# Tuning a minibinder against a Butyrivibrio RCK N-terminal domain-containing protein

Target (possibly one domain of the protein): MDKYDKIINWIYDGSKICTYGWGYLGKKLYVEIPQMFGVKADYICDGDDKKVDEISIDGITPIHKDKLLNMKERTVVFILVDDPYDLQIEQSLKVNEYLLTVSLRELAQMNQIIKAFYGDEIYDLYLNLKDGRE

Starting binder, 93 residues: MSVRQLKTLARGLIKGAKELIDYAEDKGMSDRHINLLKSYLSRLQNILAALNAIPDEDAEAPDDIQDDHLEVADGLAPIVAFLGPAVMERRKQ

Predicted complex (target, then binder):
């Protein structure tokens, strides 16, 4: 069973959803990346507690890293921080078995596979739809 | 996007969803995964039916149909990313 199966199982078993990172990428992608999996973030986290303290978004609970590290319920964590800091964050979160991380690096190869799977015509139509609705 | 373009996309996504379902059932993947795929397939079939009801294929499709179509396409994308290579390898047999 691959990692995607594990992510889907956790989501259907009622996993919480967290995005990690409240820099440029986090602010840009905290809706869009969970939405690729049909979910919305329950939590937003960042390693800088001051950034977390400033977050005010309806329906989302900002949490400090210490709370995430001590989480006792299954949580899928989308790491919205770019190379090389994403690897450090992923490694730091592995200490808690209740966390399942998904990095932008792991998501980066999807487009090549999707294009190969559907073929050029269907893939181009998908991109056109996506670009037109942003 | 025009009704015509979205019908073409829907047919492509439907074909892909059916392939993914056939693969998932053959490999004995969980009912949860198979039901998710079947839910996406059903939504695509409803989208295609709604598009087929629009007489002017060159007209821009309604916003709600385009948004729903995108939501389903985006939902299928990660499934294709992870299962697609195995499904494509199976096509060669």
């Amino acid at each position: 069973m691959d990692k995607y199966d594990k992510i889907i199982n956790w989501i259907y078993d009622g996993s919480k959803i967290c995005t990690y990172g409240w820099g440029y990428l986090g602010k840009k992608l905290y809706v869009e990346i969970p939405q690729m999996f049909g979910v919305k973030a329950d939590y937003i986290c960042d390693g800088d507690d001051k950034k977390v303290d400033e977050i005010s978004i309806d329906g989302i609970t900002p949490i400090h890293k210490d709370k995430l590290l001590n989480m006792k319920e299954r949580t899928v964590v989308f790491i919205l921080v770019d190379d090389p800091y994403d690897l450090q964050i992923e490694q730091s979160l592995k200490v808690n078995e209740y966390l399942l991380t998904v990095s932008l690096r792991e998501l980066a190869q999807m487009n090549q596979i999707i294009k190969a799977f559907y073929g050029d015509e269907i893939y181009d139509l998908y991109l056109n739809l996506k670009d037109g609705r942003e | 996007m025009s009704v015509r373009q979205l019908k073409t996309l829907a047919r492509g996504l439907i074909k892909g969803a059916k392939e993914l379902i056939d693969y998932a059932e053959d490999k004995g993947m969980s009912d949860r995964h198979i039901n998710l795929l079947k839910s996406y397939l059903s939504r695509l079939q409803n989208i295609l039916a709604a598009l087929n009801a629009i007489p002017d294929e060159d007209a821009e499709a309604p916003d709600d149909i385009q948004d729903d179509h995108l939501e389903v396409a985006d939902g299928l994308a990660p499934i294709v990313a992870f299962l697609g290579p195995a499904v494509m390898e199976r096509r060669k047999q």

The site was mostly helical. Binder helices 1 and 3 covered a hydrophobic stretch formed by target Phe117, Tyr118, Leu125, Tyr126 and Leu129, bordered by Lys130 and Arg133. Helix 2 reached target Asp5, Tyr12 and Asp13.

All structures and effects on binding were computed, not measured, and reflect a prediction model's assessment of the interface. Each trial started from the reference, the best design up to that point. Residues belong to the binder unless marked as the target's.

## 1. G16L, K27M

Predicted affinity increased with G16L and K27M, and this variant became the reference. In helix 1, Gly16 had hardly reached target Phe117 and Tyr118, whereas leucine rested against both rings. Neither residue at position 27 made a lasting contact. Extra hydrophobic packing was a plausible cause, though neither mutation was tested alone.

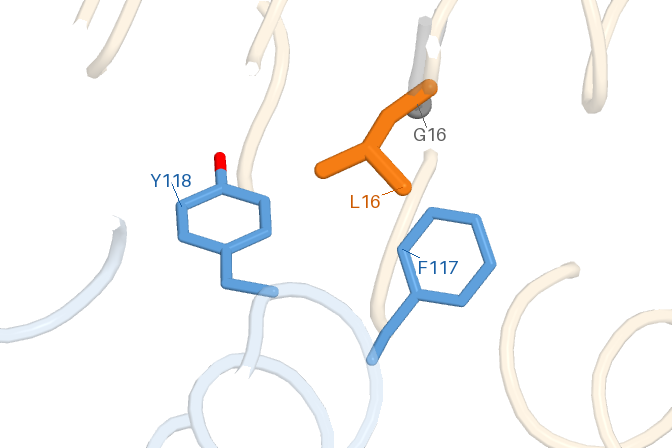
G16L beside target Phe117 and Tyr118, with the old side chain gray, the new one orange and target residues blue. Here and below, any dashes link polar atoms that lie close in one sampled model; the text goes by what most predictions agree on, which may be fewer bonds.

## 2. L6R, F82V, V87A

The calculation disfavored L6R, F82V and V87A. Arg6 largely gave up leucine's contact with target Leu129, and Ala87 only grazed target Phe117. Position 82 shifted from target Asp2 and Asp5 to Tyr4 and Asp5. Thinner nonpolar packing may have been the cost.

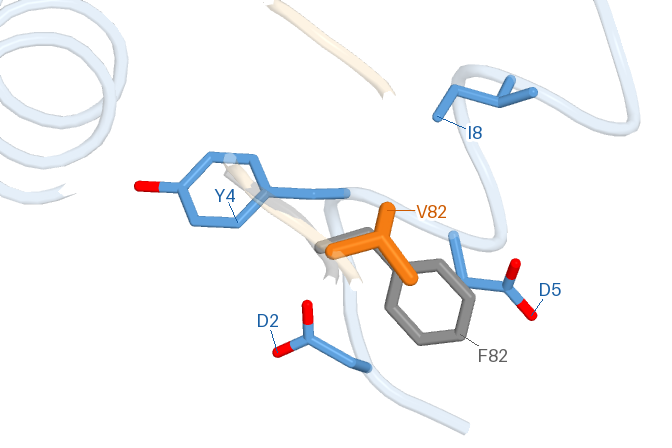
F82V near target Asp2, Tyr4, Asp5 and Ile8.

## 3. L20F, V80T

L20F with V80T sharply decreased predicted affinity. Position 20 still touched target Phe117, and position 80 still met target Ile114, Phe117 and Tyr118. With the partners unchanged, the trouble may have been threonine's hydroxyl in a greasy patch, or phenylalanine's bulk.

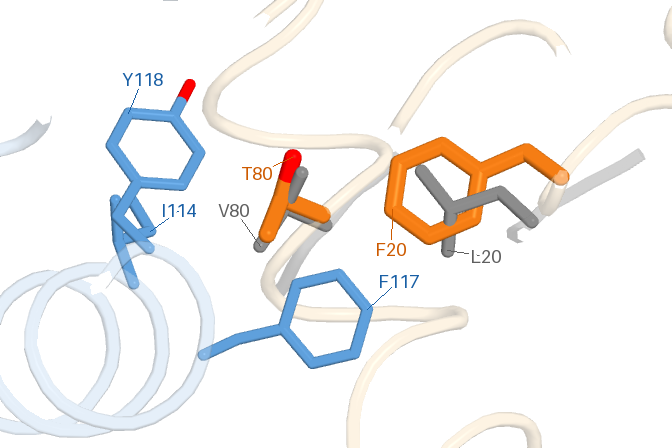
V80T and L20F against target Ile114, Phe117 and Tyr118.

## 4. G84M, V87L

G84M and V87L were strongly disfavored by the calculation. In helix 3, Met84 gained a hold on target Phe117, but Leu87 lost valine's contact there, and Leu20 also left the ring. Methionine may have displaced better packing.

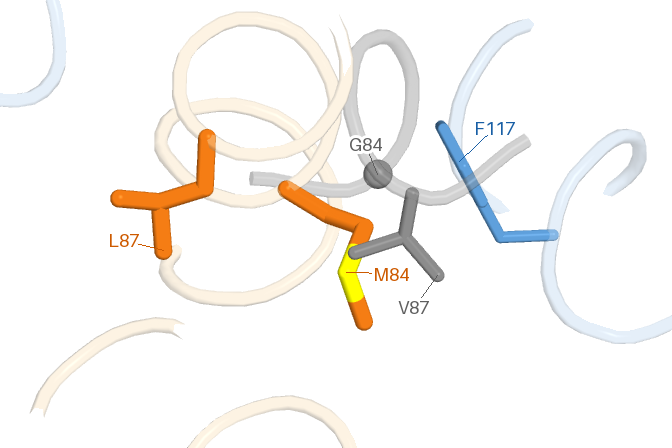
G84M and V87L around target Phe117.

## 5. L16I, A73G, G84F

Predicted affinity decreased with L16I, A73G and G84F. Ile16 kept leucine's aromatic partners, and Phe84, like glycine, merely brushed target Phe117. Gly73 loosened the contact with target Tyr126 and may also have destabilized helix 3.

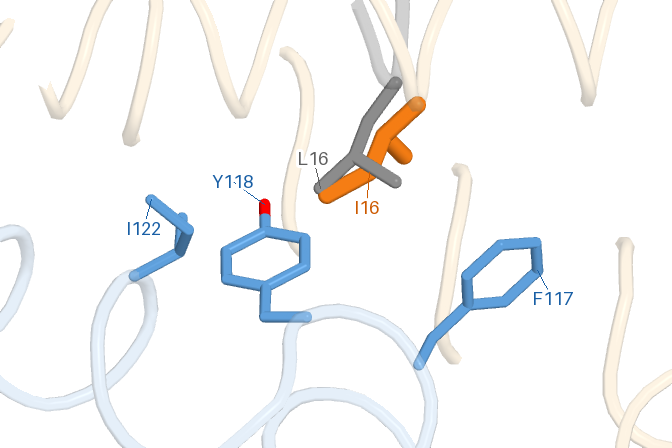
L16I beside target Phe117, Tyr118 and Ile122.

## 6. L16W, D74Y, L76I

L16W, D74Y and L76I brought a large decrease in predicted affinity. Asp74 had formed a hydrogen bond to target Tyr126 and a salt bridge to target Lys130. Tyrosine lost both, instead leaning on that lysine and hydrogen bonding to target Glu134. Positions 16 and 76 kept their partners, making the missing carboxylate a reasonable suspect.

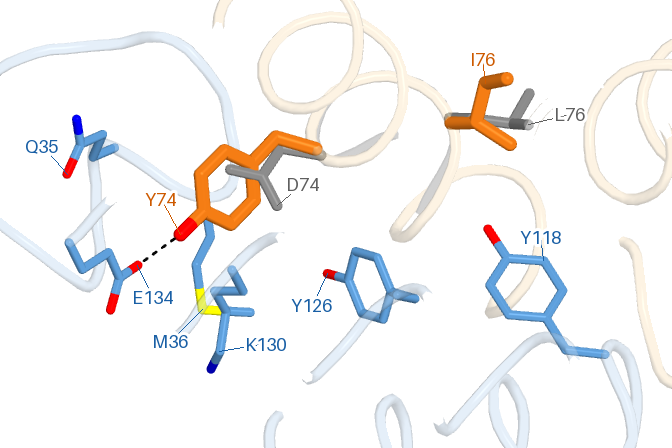
D74Y and L76I with target Met36, Tyr118, Tyr126, Lys130 and Glu134.

## 7. H33R, L70F, A73N

The calculation strongly disfavored H33R, L70F and A73N. The variant could not be placed reliably, so its contacts were unknown. Leu70 had lain against target Leu129, Lys130 and Arg133, and Ala73 against target Tyr126, where larger residues might not fit. His33 had hydrogen bonded to target Asp5.

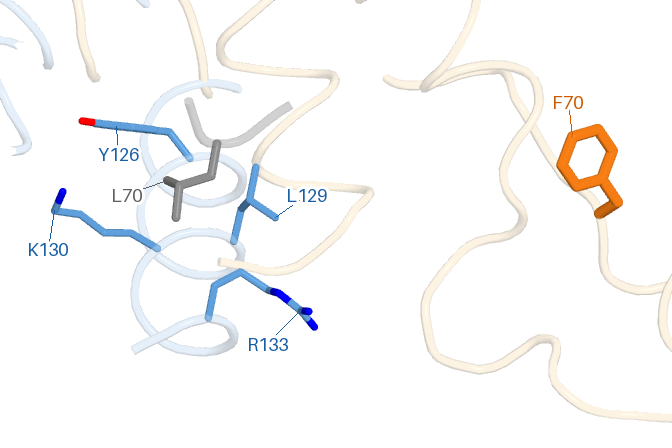
L70F overlaid on the reference pose, near target Tyr126, Leu129, Lys130 and Arg133.

## 8. L13N, L70I

With L13N and L70I, predicted affinity fell steeply. Asn13 stayed against target Tyr118 and added a hydrogen bond, while Val80 lost that ring. Ile70 retained leucine's partners. The new bond perhaps failed to repay the cost of taking an amide out of water.

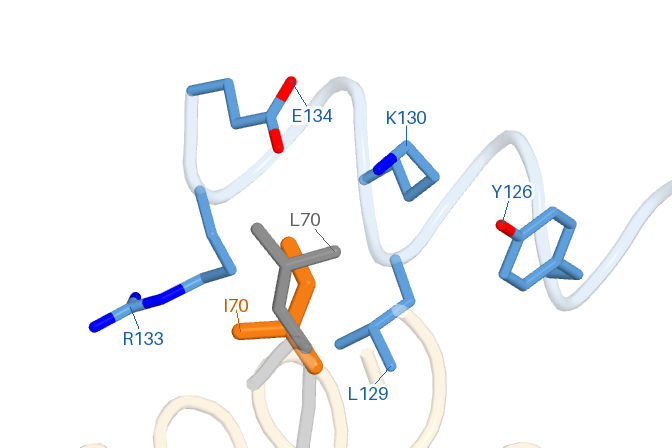
L70I beside target Tyr126, Leu129, Lys130 and Arg133.

## 9. G12Y, D63T, L70Q

G12Y, D63T and L70Q were heavily disfavored by the calculation. Unlike glycine, Tyr12 packed against target Tyr118 and Ile122 and bonded to the backbone of target Phe117. However, positions 63 and 70 both released target Arg133. Those losses, including Asp63's salt bridge, may have outweighed any gain.

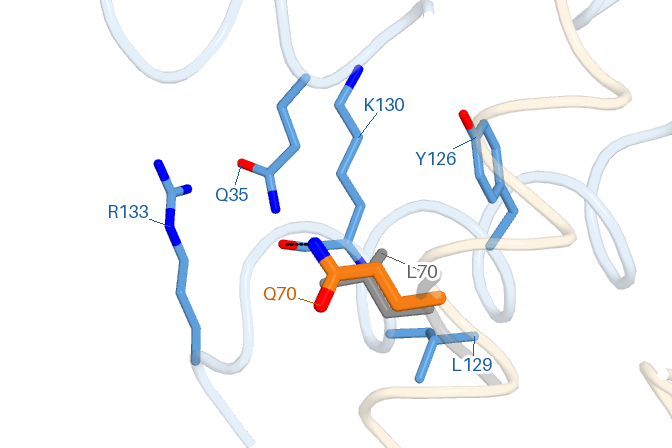
L70Q near target Tyr126, Leu129, Lys130 and Arg133.

## 10. L20I, H33F

L20I and H33F greatly increased predicted affinity, and both joined the reference. In helix 2, Phe33 exchanged histidine's hydrogen bond to target Asp5 for packing against target Ile8 and Tyr12, a surface suited to a nonpolar ring. Ile20 stayed on target Phe117.

Tyr23 now hydrogen bonded to target Asp5 and Met27 reached target Met1, while Arg32 lost its salt bridge to target Asp13. This repacking may explain the gain, although the two mutations were not separated.

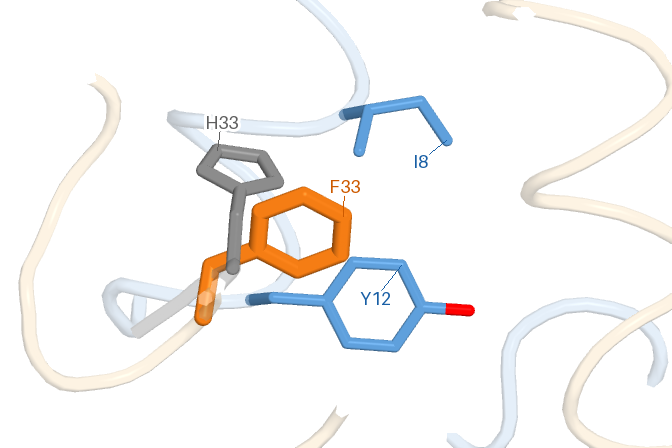
H33F with target Ile8 and Tyr12, the old binder overlaid on the new pose.

## 11. G12F, I79A

The calculation disfavored G12F with I79A. Phe12 reached target Tyr118 and Ile122, but Ala79 dropped isoleucine's contact with target Tyr12. Leu9 and Ile20 also lost packing. Trial 9 showed similar losses, suggesting that a ring at position 12 disturbed helix 1.

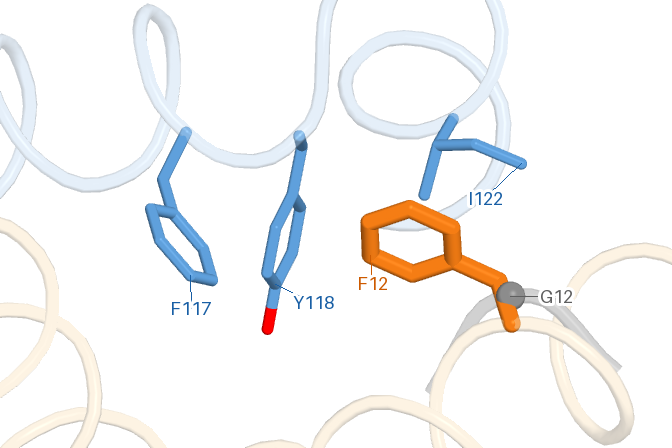
G12F beside target Phe117, Tyr118 and Ile122.

## 12. Q66M, A77F, A86V

Predicted affinity dropped markedly with Q66M, A77F and A86V. Met66 added target Leu129, Val86 made no stable contact, and Phe77 pressed against target Met110, Ile114 and Tyr126, where alanine had made little contact. Phe82 lost target Met110, so the two rings may have competed for space.

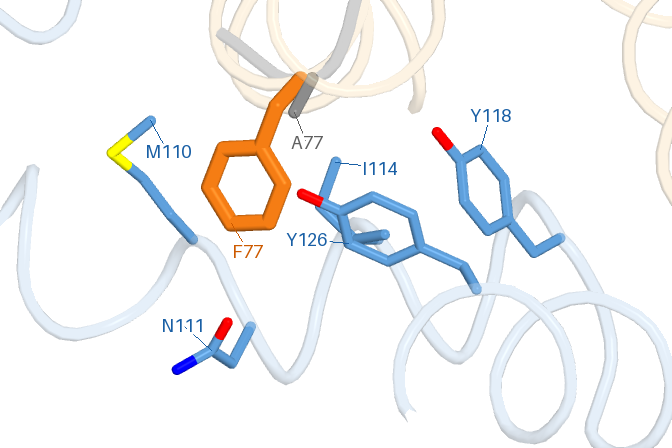
A77F among target Met110, Ile114, Tyr118 and Tyr126.

## 13. M1W, Y23R, P78L

M1W, Y23R and P78L were strongly disfavored by the calculation. No dependable binding mode emerged, leaving the cause unresolved. Previously, Met1 had covered target Leu125, Asn128 and Leu129, Tyr23 had bonded to target Asp5, and Pro78 had touched target Phe37.

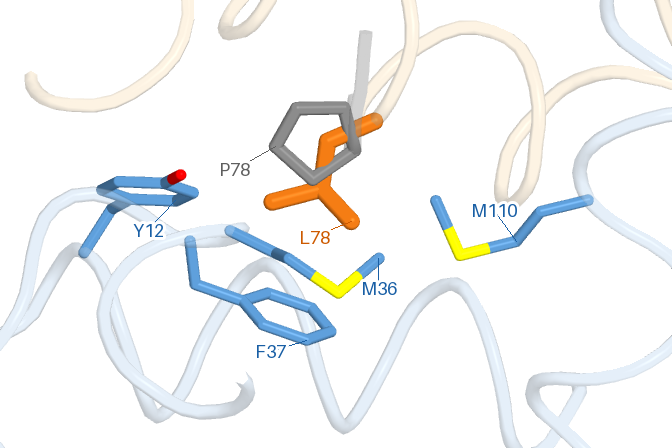
P78L near target Tyr12, Met36, Phe37 and Met110.

## 14. I20W, R32N, R91F

I20W, R32N and R91F decreased predicted affinity. Asn32 replaced arginine's packing against target Asp13 with a hydrogen bond. Trp20 remained on target Phe117, but Phe91 and Leu16 came away from it, so poorer coverage of that ring may have been responsible.

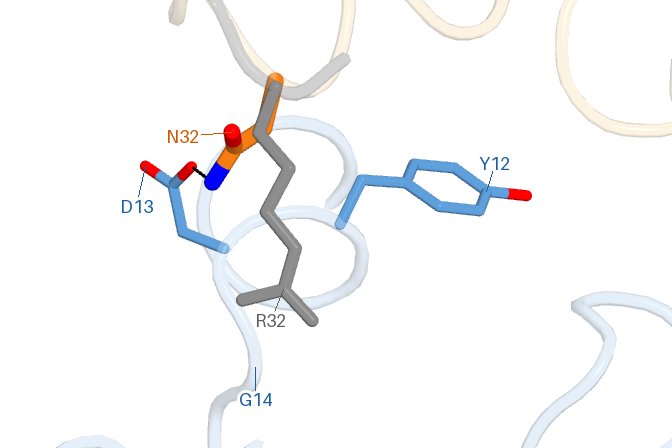
R32N beside target Tyr12, Asp13 and Gly14.

## 15. L6I, L70H, P78F

A large decrease in predicted affinity followed L6I, L70H and P78F. Ile6 barely reached target Leu129, and position 78 moved from target Phe37 to Met36 and Met110. His70 kept leucine's partners, but its polar ring may have suited their aliphatic portions less well.

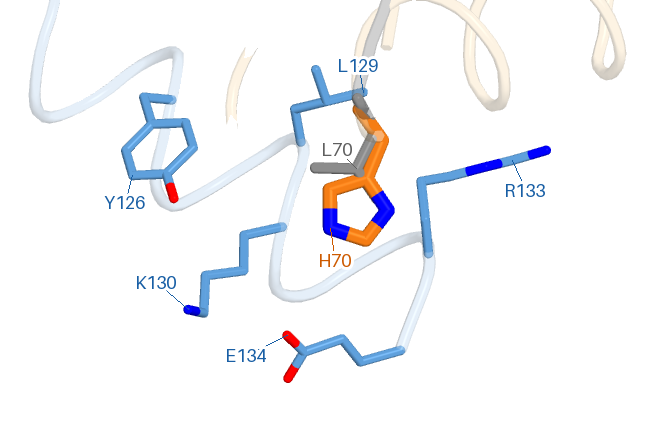
L70H against target Tyr126, Leu129, Lys130 and Arg133.

## 16. F33W, H69E

The calculation heavily disfavored F33W and H69E. Glu69 stayed on target Leu129. Trp33 kept target Ile8 but lost target Tyr12, while Tyr23 and Met27 shed the contacts gained in trial 10. The larger ring may have undone that arrangement.

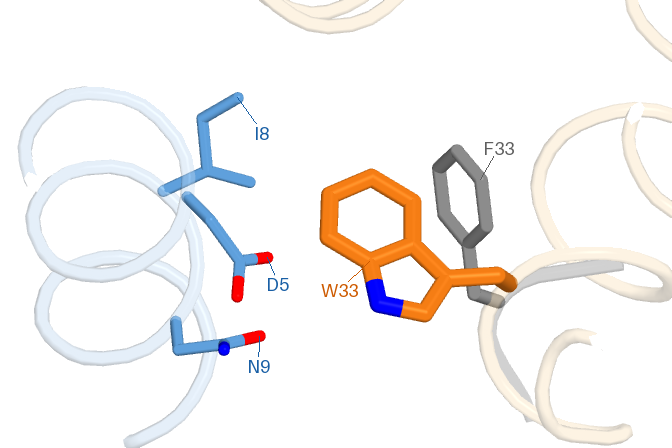
F33W with target Asp5, Ile8 and Asn9, the old binder overlaid on the new pose.

## 17. L13V, A77P

Predicted affinity was far lower with L13V and A77P. The modelled complex was too uncertain to interpret. Valine may have fallen short of Leu13's partner, target Tyr118, and a second proline next to Pro78 could have distorted helix 3.

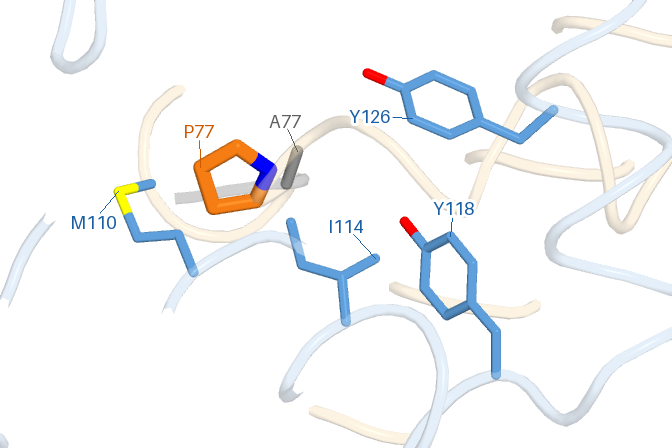
A77P overlaid on the reference pose, near target Met110, Ile114, Tyr118 and Tyr126.

## 18. L16G, A24T, V87I

L16G, A24T and V87I were favored by the calculation and carried forward. Gly16 surrendered most of leucine's contact with target Phe117 and Tyr118, and position 24 stayed off the interface. Ile87 kept valine's place on target Phe117, and Arg91 regained its hydrogen bond to that residue's backbone. The larger isoleucine and restored bond may have compensated. Leu16, introduced in trial 1, was dispensable in this setting.

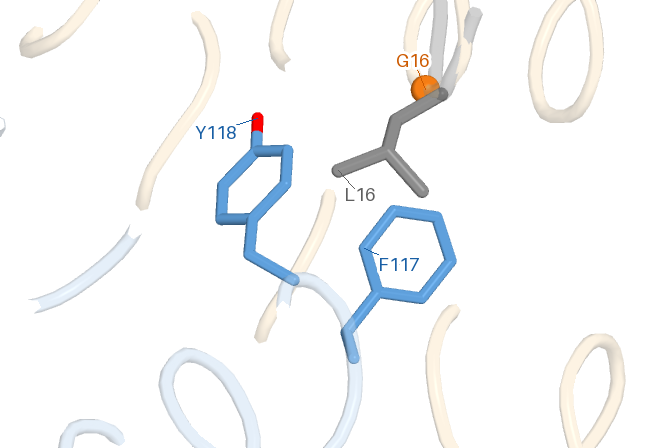
L16G beside target Phe117 and Tyr118.

## 19. R32T, F33W, D67E

R32T, F33W and D67E sharply decreased predicted affinity. Without a trustworthy pose, the cause remained open. Arg32 had touched target Asp13, Phe33 had met target Ile8 and Tyr12, and Asp67 had paired with target Arg133. Tryptophan at position 33 was again a suspect, as in trial 16.

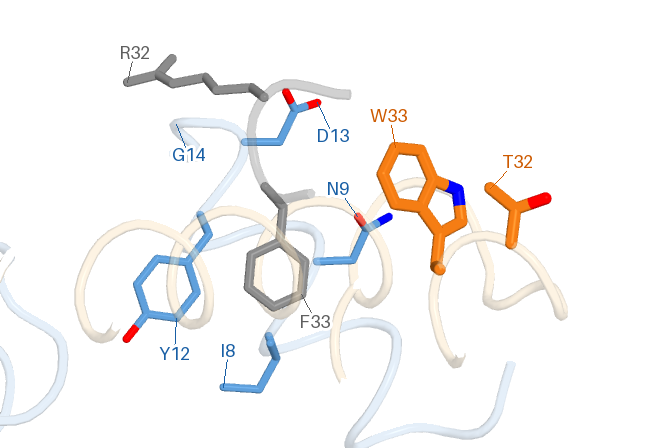
F33W and R32T overlaid on the reference pose, near target Ile8, Asn9, Tyr12 and Asp13.

## What this target wants from a binder

The best design came from trial 18. It carried L20I, A24T, K27M, H33F and V87I, and had a confidently modelled interface with much higher predicted affinity than the start.

Final binder: MSVRQLKTLARGLIKGAKEIIDYTEDMGMSDRFINLLKSYLSRLQNILAALNAIPDEDAEAPDDIQDDHLEVADGLAPIVAFLGPAIMERRKQ

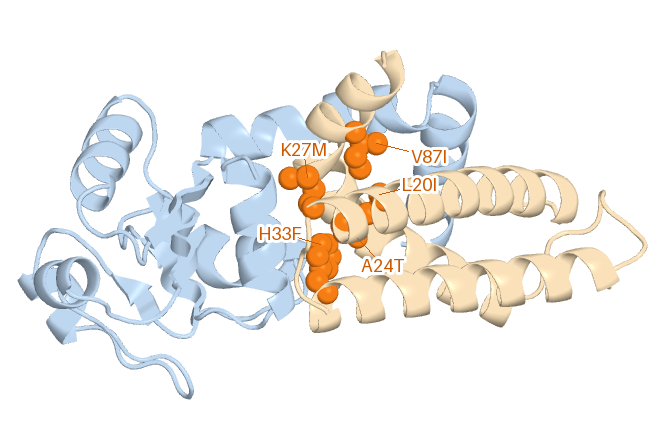
The final complex, with the target pale blue, the binder pale orange and side chains that differ from the start as orange spheres.

The predictions favored aliphatic side chains around target Phe117 and Tyr118, supplied by Leu13, Ile20, Val80 and Ile87, and leucines at positions 6, 9 and 70 against target Leu129. They also favored acidic partners for the basic edge: Asp63 and Asp67 for target Arg133, and Asp74 for target Lys130. Near the target's N-terminus, the preferred arrangement put Phe33 on target Ile8 and Tyr12 and Tyr23 on target Asp5, with Phe82 in a hydrophobic pocket that included target Tyr4, Phe37 and Met110.

Because mutations came in groups, individual preferences remain inferences. The predictions argued against polar replacements at 13, 70 and 80, loss of the acids at 63 and 74, tryptophan at 33, and added bulk at 12, 77, 78 and 84, where new contacts tended to come at the expense of existing ones.